# Nanobody substitutions against an ADP ribosyltransferase domain

The target was an ADP ribosyltransferase domain-containing protein from an unclassified Methanimicrococcus.

Target sequence: MIDEKELVGFNALNIDNSIRKSRADRDYVVYRGVKDIDWIENPNVGGTFTEDAFGSFSLDFNRALKYSDPEKPILFQLKLRKGMNALYLDKAENEILCPRKSTYIITKIESFKIENINKRVKIYSIEKI

Starting nanobody, numbered sequentially: QVQLQESGGGLVQPGGSLRLSCTASESIFDFNELGWYRQISGKERELVARIRTSTGSTDYSDSVKGRFTITRDNTKNTVYLQMNSLKRGDTAVYYCNAKRFINSNTLSIWGQGTQVTVSS

The predicted pose of the binder on its target:
């Protein structure tokens, strides 16, 4: 996945332009693994946070899971609605890039057992606002 | 935040009947499959019955076919297990389960279990 921190300012403007020209052609559910949620001030349902970087999400649950803490997996789950600005980057990574400086609201927090690997995952459902 | 609450377990004589209930704290339409599993003492948890939420299609383990019936009430977010002609071998902790299928993964929420004891 492409991390905005790996880009210089000029490349970020090119990515901004590409995202602005791109829209989701249908509804998607996309995932992003995170190491922790300590950077979110109010990490409860109704809490909001702003991501200054490009939001790198994956259509592939397992790919997103790989970027989480394997001892305490945490995923964001985003419903990306038809017509929203998003850029599909790479079929091999199933990566979707969302605009930088996006604000999200936490709508649901769930814990599931992932049956095939016998691990639990905490999923934060989020929506762009 | 979704929680499953089982009820209806208890002590029953062989040949008797029980009806288990499992109520979800939120809409069951968010799940692909609802089901009942059991754990007989000293054994692994095993499928008893399941229902596909999209179609209402049901599936049963061979050991309970013809005796057990799984049903649902979407308006109450509840799934039921009607258990008839109970045998001593049906003694187990019965668990409610709700599954989501995401890509090739199965994600589950389990209830706490309810004891069913078939004994004279």
């Amino acid at each position: 996945m492409i991390d905005e921190k790996e880009l210089v300012g000029f490349n970020a403007l090119n990515i901004d332009n590409s995202i602005r020209k791109s829209r989701a052609d249908r509804d998607y559910v996309v995932y992003r693994g995170v190491k922790d949620i300590d950077w979110i001030e109010n990490p409860n349902v109704g809490g909001t946070f702003t991501e200054d970087a490009f939001g790198s999400f994956s259509l592939d649950f397992n790919r997103a899971l790989k970027y989480s803490d394997p001892e305490k997996p945490i995923l964001f789950q985003l419903k990306l609605r038809k017509g929203m600005n998003a850029l599909y980057l790479d079929k091999a990574e199933n990566e979707i890039l969302c605009p930088r400086k996006s604000t999200y609201i936490i709508t649901k927090i769930e814990s599931f057992k992932i049956e095939n690997i016998n691990k639990r995952v905490k999923i934060y459902s989020i929506e762009k606002i | 935040q979704v929680q499953l609450q089982e009820s209806g377990g208890g002590l029953v004589q062989p040949g008797g009947s029980l009806r288990l209930s499992c109520t979800a704290s939120e809409s069951i339409f968010d799940f692909n499959e609802l089901g009942w599993y059991r754990q007989i003492s000293g054994k692994e948890r095993e499928l008893v019955a399941r229902i596909r939420t999209s179609t209402g299609s049901t599936d049963y383990s061979d050991s309970v076919k013809g005796r057990f019936t799984i049903t649902r009430d979407n308006t109450k977010n509840t799934v039921y297990l009607q258990m008839n002609s109970l045998k001593r071998g049906d003694t187990a902790v019965y668990y409610c389960n709700a599954k989501r299928f995401i890509n090739s993964n199965t994600l589950s929420i389990w209830g706490q279990g309810t004891q069913v004891t078939v004994s004279s």

All structures and binding outcomes here were predicted by computation, and none was measured.

## CDR3 and the target's aromatic residues

Round 1 tried L107W in CDR3, where the leucine packed against the target's F61, F112 and I114. The variant ranked far below the reference (the best design so far, here the starting nanobody). No reliable binding pose emerged, possibly because an indole was too bulky for the space between those hydrophobic side chains.

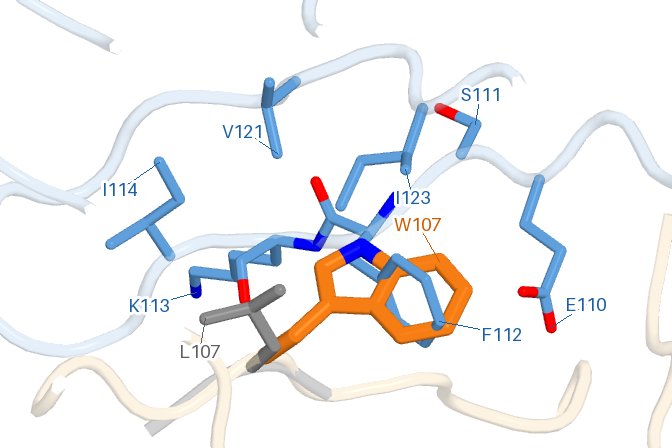
L107W, laid onto the reference pose near the target's F112 and I114, with the old side chain gray, the new one orange and target residues blue. The close-ups each come from a single predicted structure, whose polar contacts are dashed; the discussion ignores those that don't recur across predictions.

Round 2 combined R100Y/N103Y. The binder's R100 had a hydrogen bond to the target's Q77, a salt bridge to its E110 and packing against its F112, while N103 hydrogen-bonded to the F61 backbone. The pair was expected to reduce affinity sharply, and the complex could not be modelled with confidence. Lost charge at 100 or added bulk at either site could have been responsible.

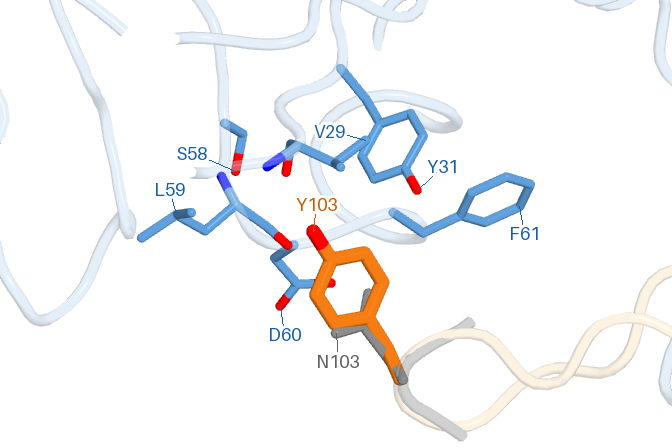
N103Y, superimposed on the reference pose beside the target's Y31, L59, D60 and F61.

In round 3, I102Y/N103H/T106E changed three CDR3 residues. I102 had rested on the target's Y31 and F61, N103 had bonded to the F61 backbone, and T106 had packed on the target's E115 and shared a backbone hydrogen bond with it. This variant ranked much lower, with no dependable pose. A glutamate might have been repelled by E115, although that substitution was never tested alone.

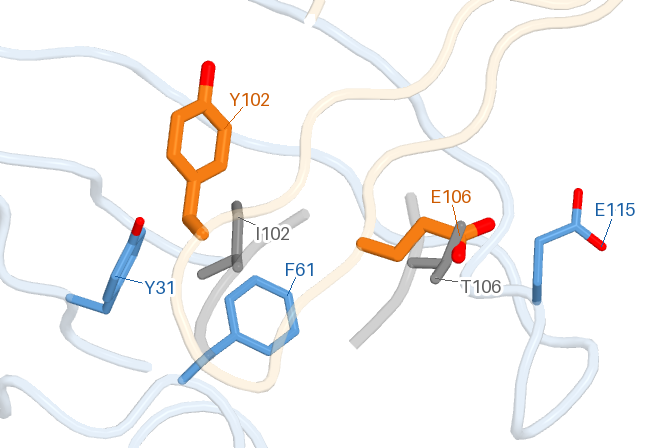
I102Y and T106E, placed on the reference pose with the target's Y31, F61 and E115.

Round 4 tested N105Q. The binder's asparagine packed on the target's F61 and I114 and hydrogen-bonded to N62 and N116. The ranking was essentially unchanged, so the reference stayed. Glutamine touched F61 and N62 and kept the N62 bond, but lost I114 and N116. A new bond from the binder's S104 to N62 may have offset those losses.

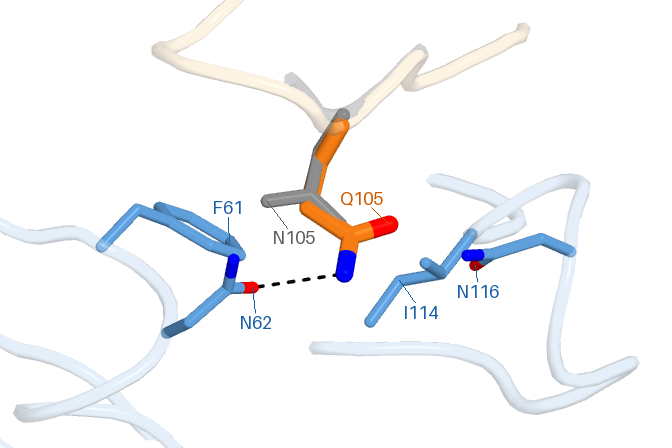
N105Q among the target's F61, N62, I114 and N116.

Round 5 made I102H alone, replacing the isoleucine that lay against the target's Y31 and F61. A large loss of affinity was predicted, and the binder had no convincing placement. This aromatic patch probably suited a branched hydrocarbon better than a polar ring.

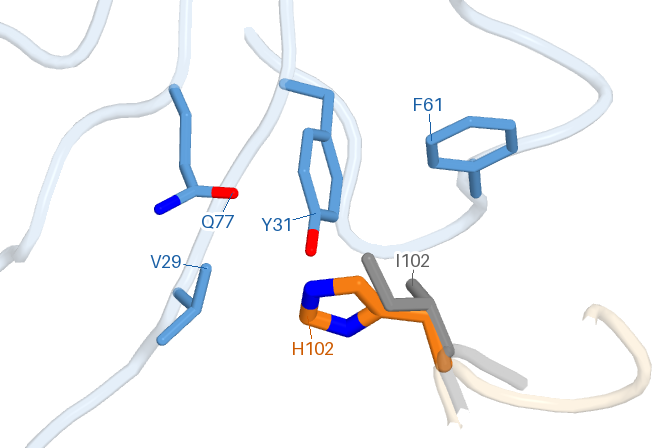
I102H near the target's Y31, F61 and Q77.

Round 6 brought I102T/N103H/S108I. Besides I102's packing on the target's Y31 and F61 and N103's bond to the F61 backbone, this involved the binder's S108, which paired backbone to backbone with the target's K113 and both touched and hydrogen-bonded to E115. The design fell far down the ranking and gave no trustworthy pose. Threonine offered less hydrophobic surface and isoleucine lacked serine's hydroxyl, but the three effects could not be separated.

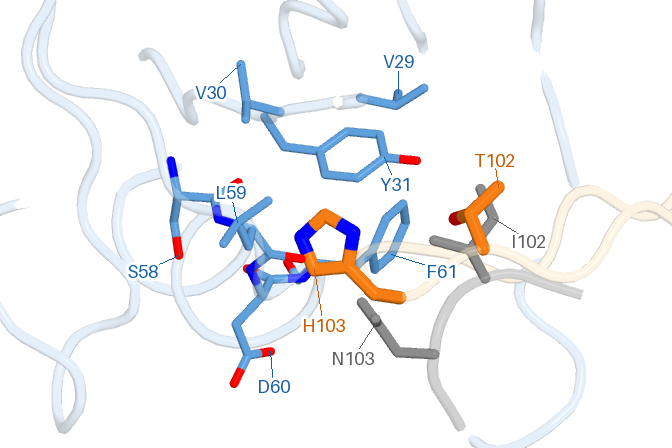
N103H and I102T, overlaid on the reference pose by the target's Y31, L59, D60 and F61.

Round 7 paired N105Q/T106Y. N105 had contacted the target's F61, N62, I114 and N116, and T106 had lain against E115 with their backbones bonded. Affinity was expected to drop steeply, and the pose was uncertain. Since N105Q alone had been neutral, suspicion fell on the bulky tyrosine at 106, or on the combination.

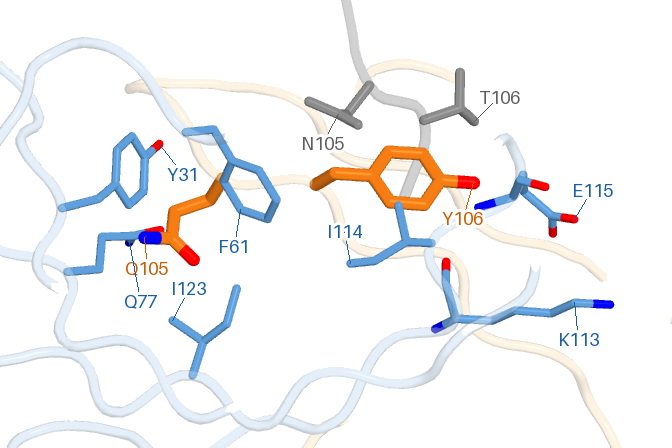
T106Y and N105Q, laid onto the reference pose near the target's F61, I114 and E115.

## The CDR3 tip and CDR1

Round 8 introduced N32D/N105Y. The binder's N32, in CDR1, had no consistent target contact, while N105 packed on the target's F61 and I114 and bonded to N62 and N116. The pair ranked higher and became the reference. Y105 spread across F61, N62, L65, I114 and N116, and the binder's S104 and T106 gained backbone hydrogen bonds to N116. D32 still made no steady contact. The ring's broader packing was the likelier explanation, though neither substitution was isolated.

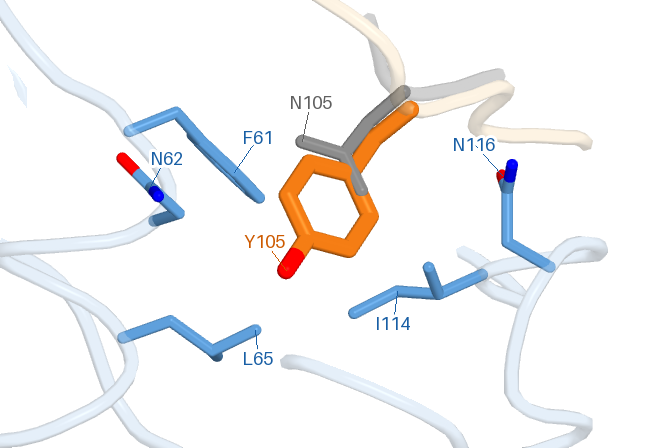
N105Y with the target's F61, N62, L65, I114 and N116.

Round 9 applied F31I/N103T/L107F. The binder's F31 touched the target's F112, N103 bonded to the F61 backbone, and L107 sat against F61, F112 and I114. The result ranked far lower, and no pose was credible. As in round 1, an aromatic ring at 107 may have crowded the site, but the other two substitutions could also have contributed.

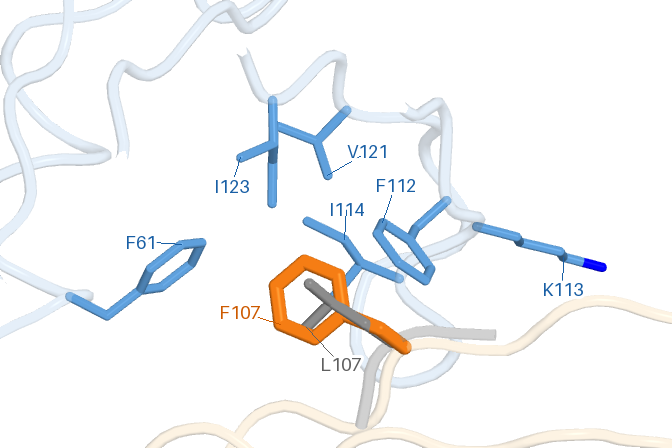
L107F beside the target's F61, F112 and I114.

Round 10 tried S104G, at a serine whose contact was a backbone hydrogen bond to the target's N116. Predicted affinity stayed about level, and the substitution was not adopted. Glycine kept that bond, and the binder's N103 gained packing on the target's F61. The serine side chain appeared dispensable.

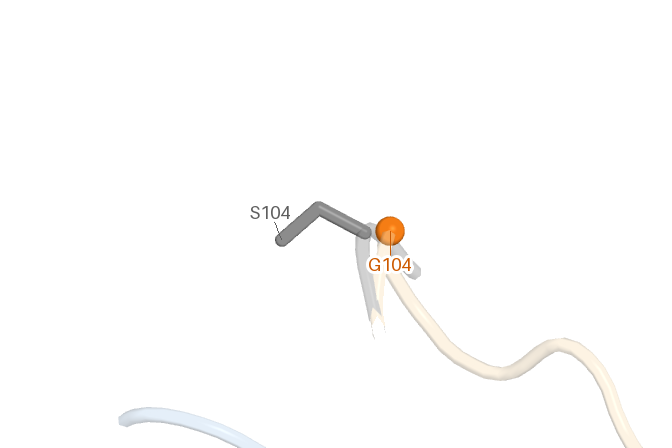
S104G, with no target residue near enough to be drawn.

In round 11, S108P replaced the binder serine that bonded to the target's K113 backbone and to E115. It was expected to reduce affinity greatly, and the model found no secure pose. Proline has neither a backbone NH nor a hydroxyl, so it plausibly disrupted both the pairing with the target's strand and the E115 bond.

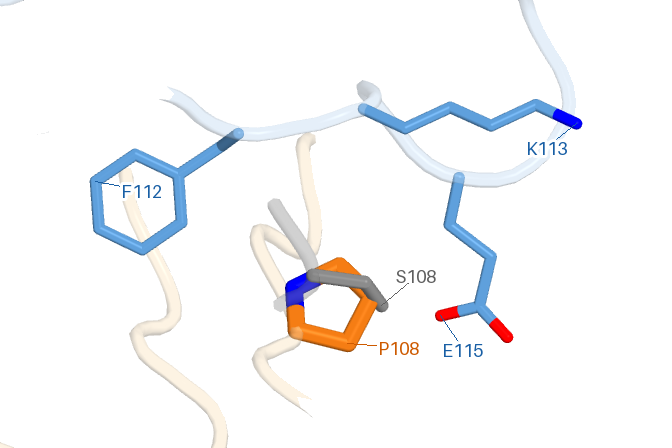
S108P next to the target's F112, K113 and E115.

Round 12 combined F29S/F31G/S104G. In the binder's CDR1, F29 had no lasting target contact and F31 packed on the target's F112, while S104 bonded through its backbone to N116. This set was expected to enhance affinity and was carried forward as the reference.

S29 hydrogen-bonded to the target's K108, G31 made no steady contact, and G104 kept the N116 bond. The binder's N-terminus also shifted: Q1 left the target's S111 for its I109, and V2 packed on the target's K108 and formed a backbone bond with that same I109. Because S104G alone had been neutral, removing the CDR1 rings may have let this edge settle, though no single substitution could be credited.

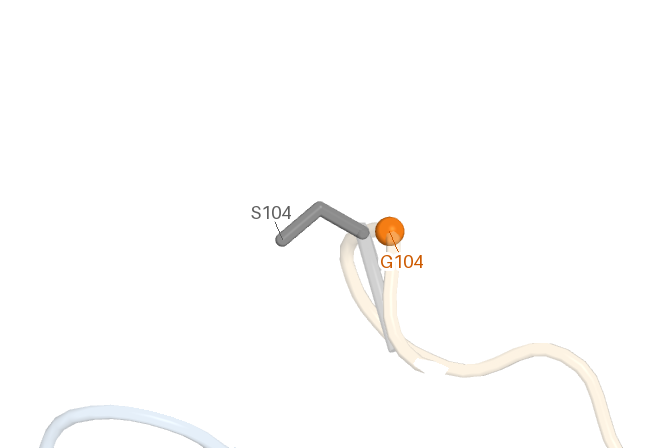
S104G, shown without target residues because none lay close enough.

## CDR3 along the target's strands and the F61 helix

Round 13 tested S27Y/R100W/G104T. The binder's S27 and G104 made backbone hydrogen bonds to the target's K108 and N116, respectively, and R100 bonded to Q77 and packed on F112. The variant ranked far beneath the reference and lacked a well-defined pose. All three side chains grew and the arginine's charge disappeared, leaving several possible causes.

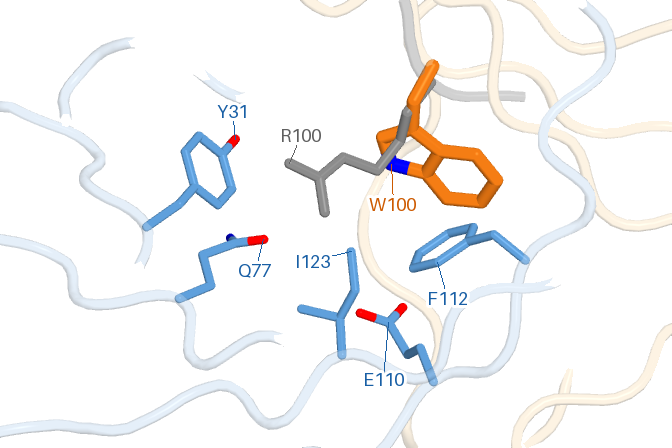
R100W among the target's Y31, Q77, E110 and F112.

Round 14 changed that arginine alone with R100N, removing the side chain that reached the target's Q77 and F112. It ranked lower. Asparagine only grazed F112 and made no Q77 bond, and the binder's S27 lost its bond to the target's K108. Together with the aromatic variants, this suggested that the site favored arginine's combination of reach, flexibility and a charged, hydrogen-bonding tip.

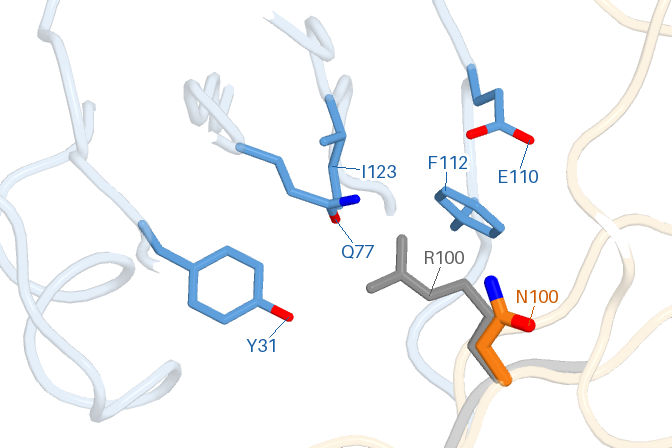
R100N near the target's Q77, E110 and F112.

Round 15 made N103Q, where the asparagine packed on the target's F61 and bonded to its backbone. The substitution was expected to enhance affinity, and this design became the reference. Glutamine hydrogen-bonded to the backbones of both L59 and F61 and packed on D60 and F61. One extra methylene apparently brought the amide within reach of a second backbone partner.

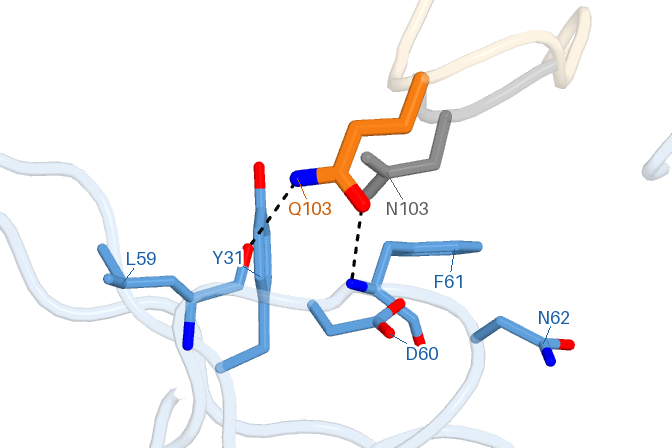
N103Q alongside the target's L59, D60 and F61.

Round 16 tried L107I, at the leucine nestled against the target's F61, F112 and I114. Lower affinity was predicted, and leucine was retained. Isoleucine kept F112 and I114 but lost F61. The binder's R100 lost its salt bridge to the target's E110, and G104 its bond to N116. A salt bridge from the binder's K99 to E115 and packing of its W110 on K113 evidently did not compensate. With the two isomers equal in size, the position of the branch probably mattered.

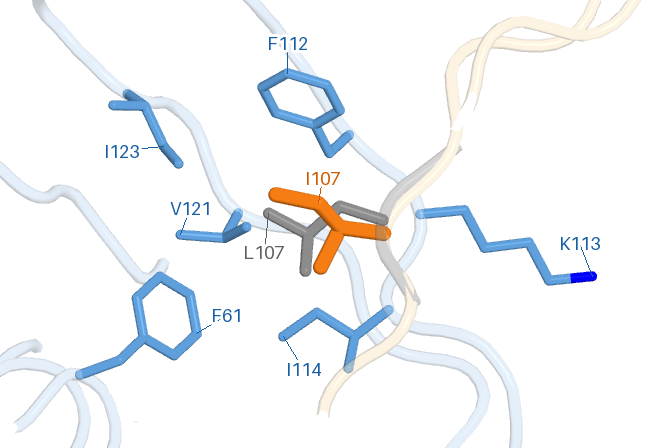
L107I with the target's F61, F112 and I114.

Round 17 tested S108R, at the binder serine that paired with the target's K113 backbone and hydrogen-bonded to E115. This design ranked below the reference. Arginine preserved the backbone bond and formed a salt bridge with E115, but also packed against the positively charged K113. The binder's W110 lost its bond to E115, and its I109 lost contact with the target's E110. Repulsion and these displaced contacts may have outweighed the new ion pair.

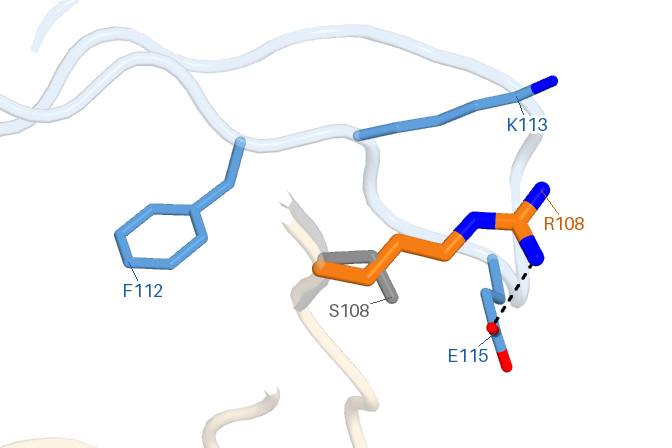
S108R beside the target's F112, K113 and E115.

## The whole interface

The best design came from round 15 and carried F29S/F31G/N32D/N103Q/S104G/N105Y. It ranked far higher than the starting nanobody, with a confidently predicted interface.

Final sequence: QVQLQESGGGLVQPGGSLRLSCTASESISDGDELGWYRQISGKERELVARIRTSTGSTDYSDSVKGRFTITRDNTKNTVYLQMNSLKRGDTAVYYCNAKRFIQGYTLSIWGQGTQVTVSS

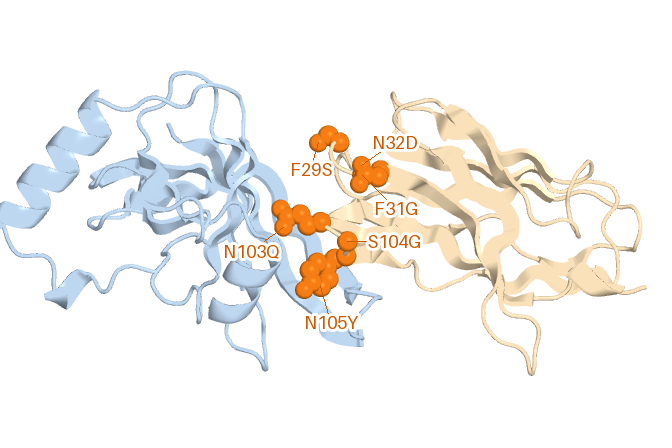
The final complex, with the target pale blue, the binder pale orange and side chains that differ from the start as orange spheres.

The predictions favored a CDR3 that covered the target's F61, F112 and I114 while bonding to the backbone at K113 and E115. On the binder, that meant leucine at 107, isoleucine at 102, and a long, charged arginine at 100 reaching the target's Q77 and E110. Glutamine suited 103, where it met the target's L59 and F61 backbones. Tyrosine at 105 offered broad packing, and glycine sufficed at 104. Small hydroxyl-bearing residues at 106 and 108 fitted against E115, with the binder's W110 adding a hydrogen bond.

Around the target's K108 and I109, the favored design used the binder's N-terminus, S27 and a D30 salt bridge, with small residues at 29 and 31 that were only tested together. The clearest things to avoid, according to the predictions, were tryptophan or isoleucine at binder position 107, histidine at 102, asparagine at 100, and proline or arginine at 108. Aromatic residues at 100, 103 and 106 also looked unfavorable, though that evidence came only from combined substitutions.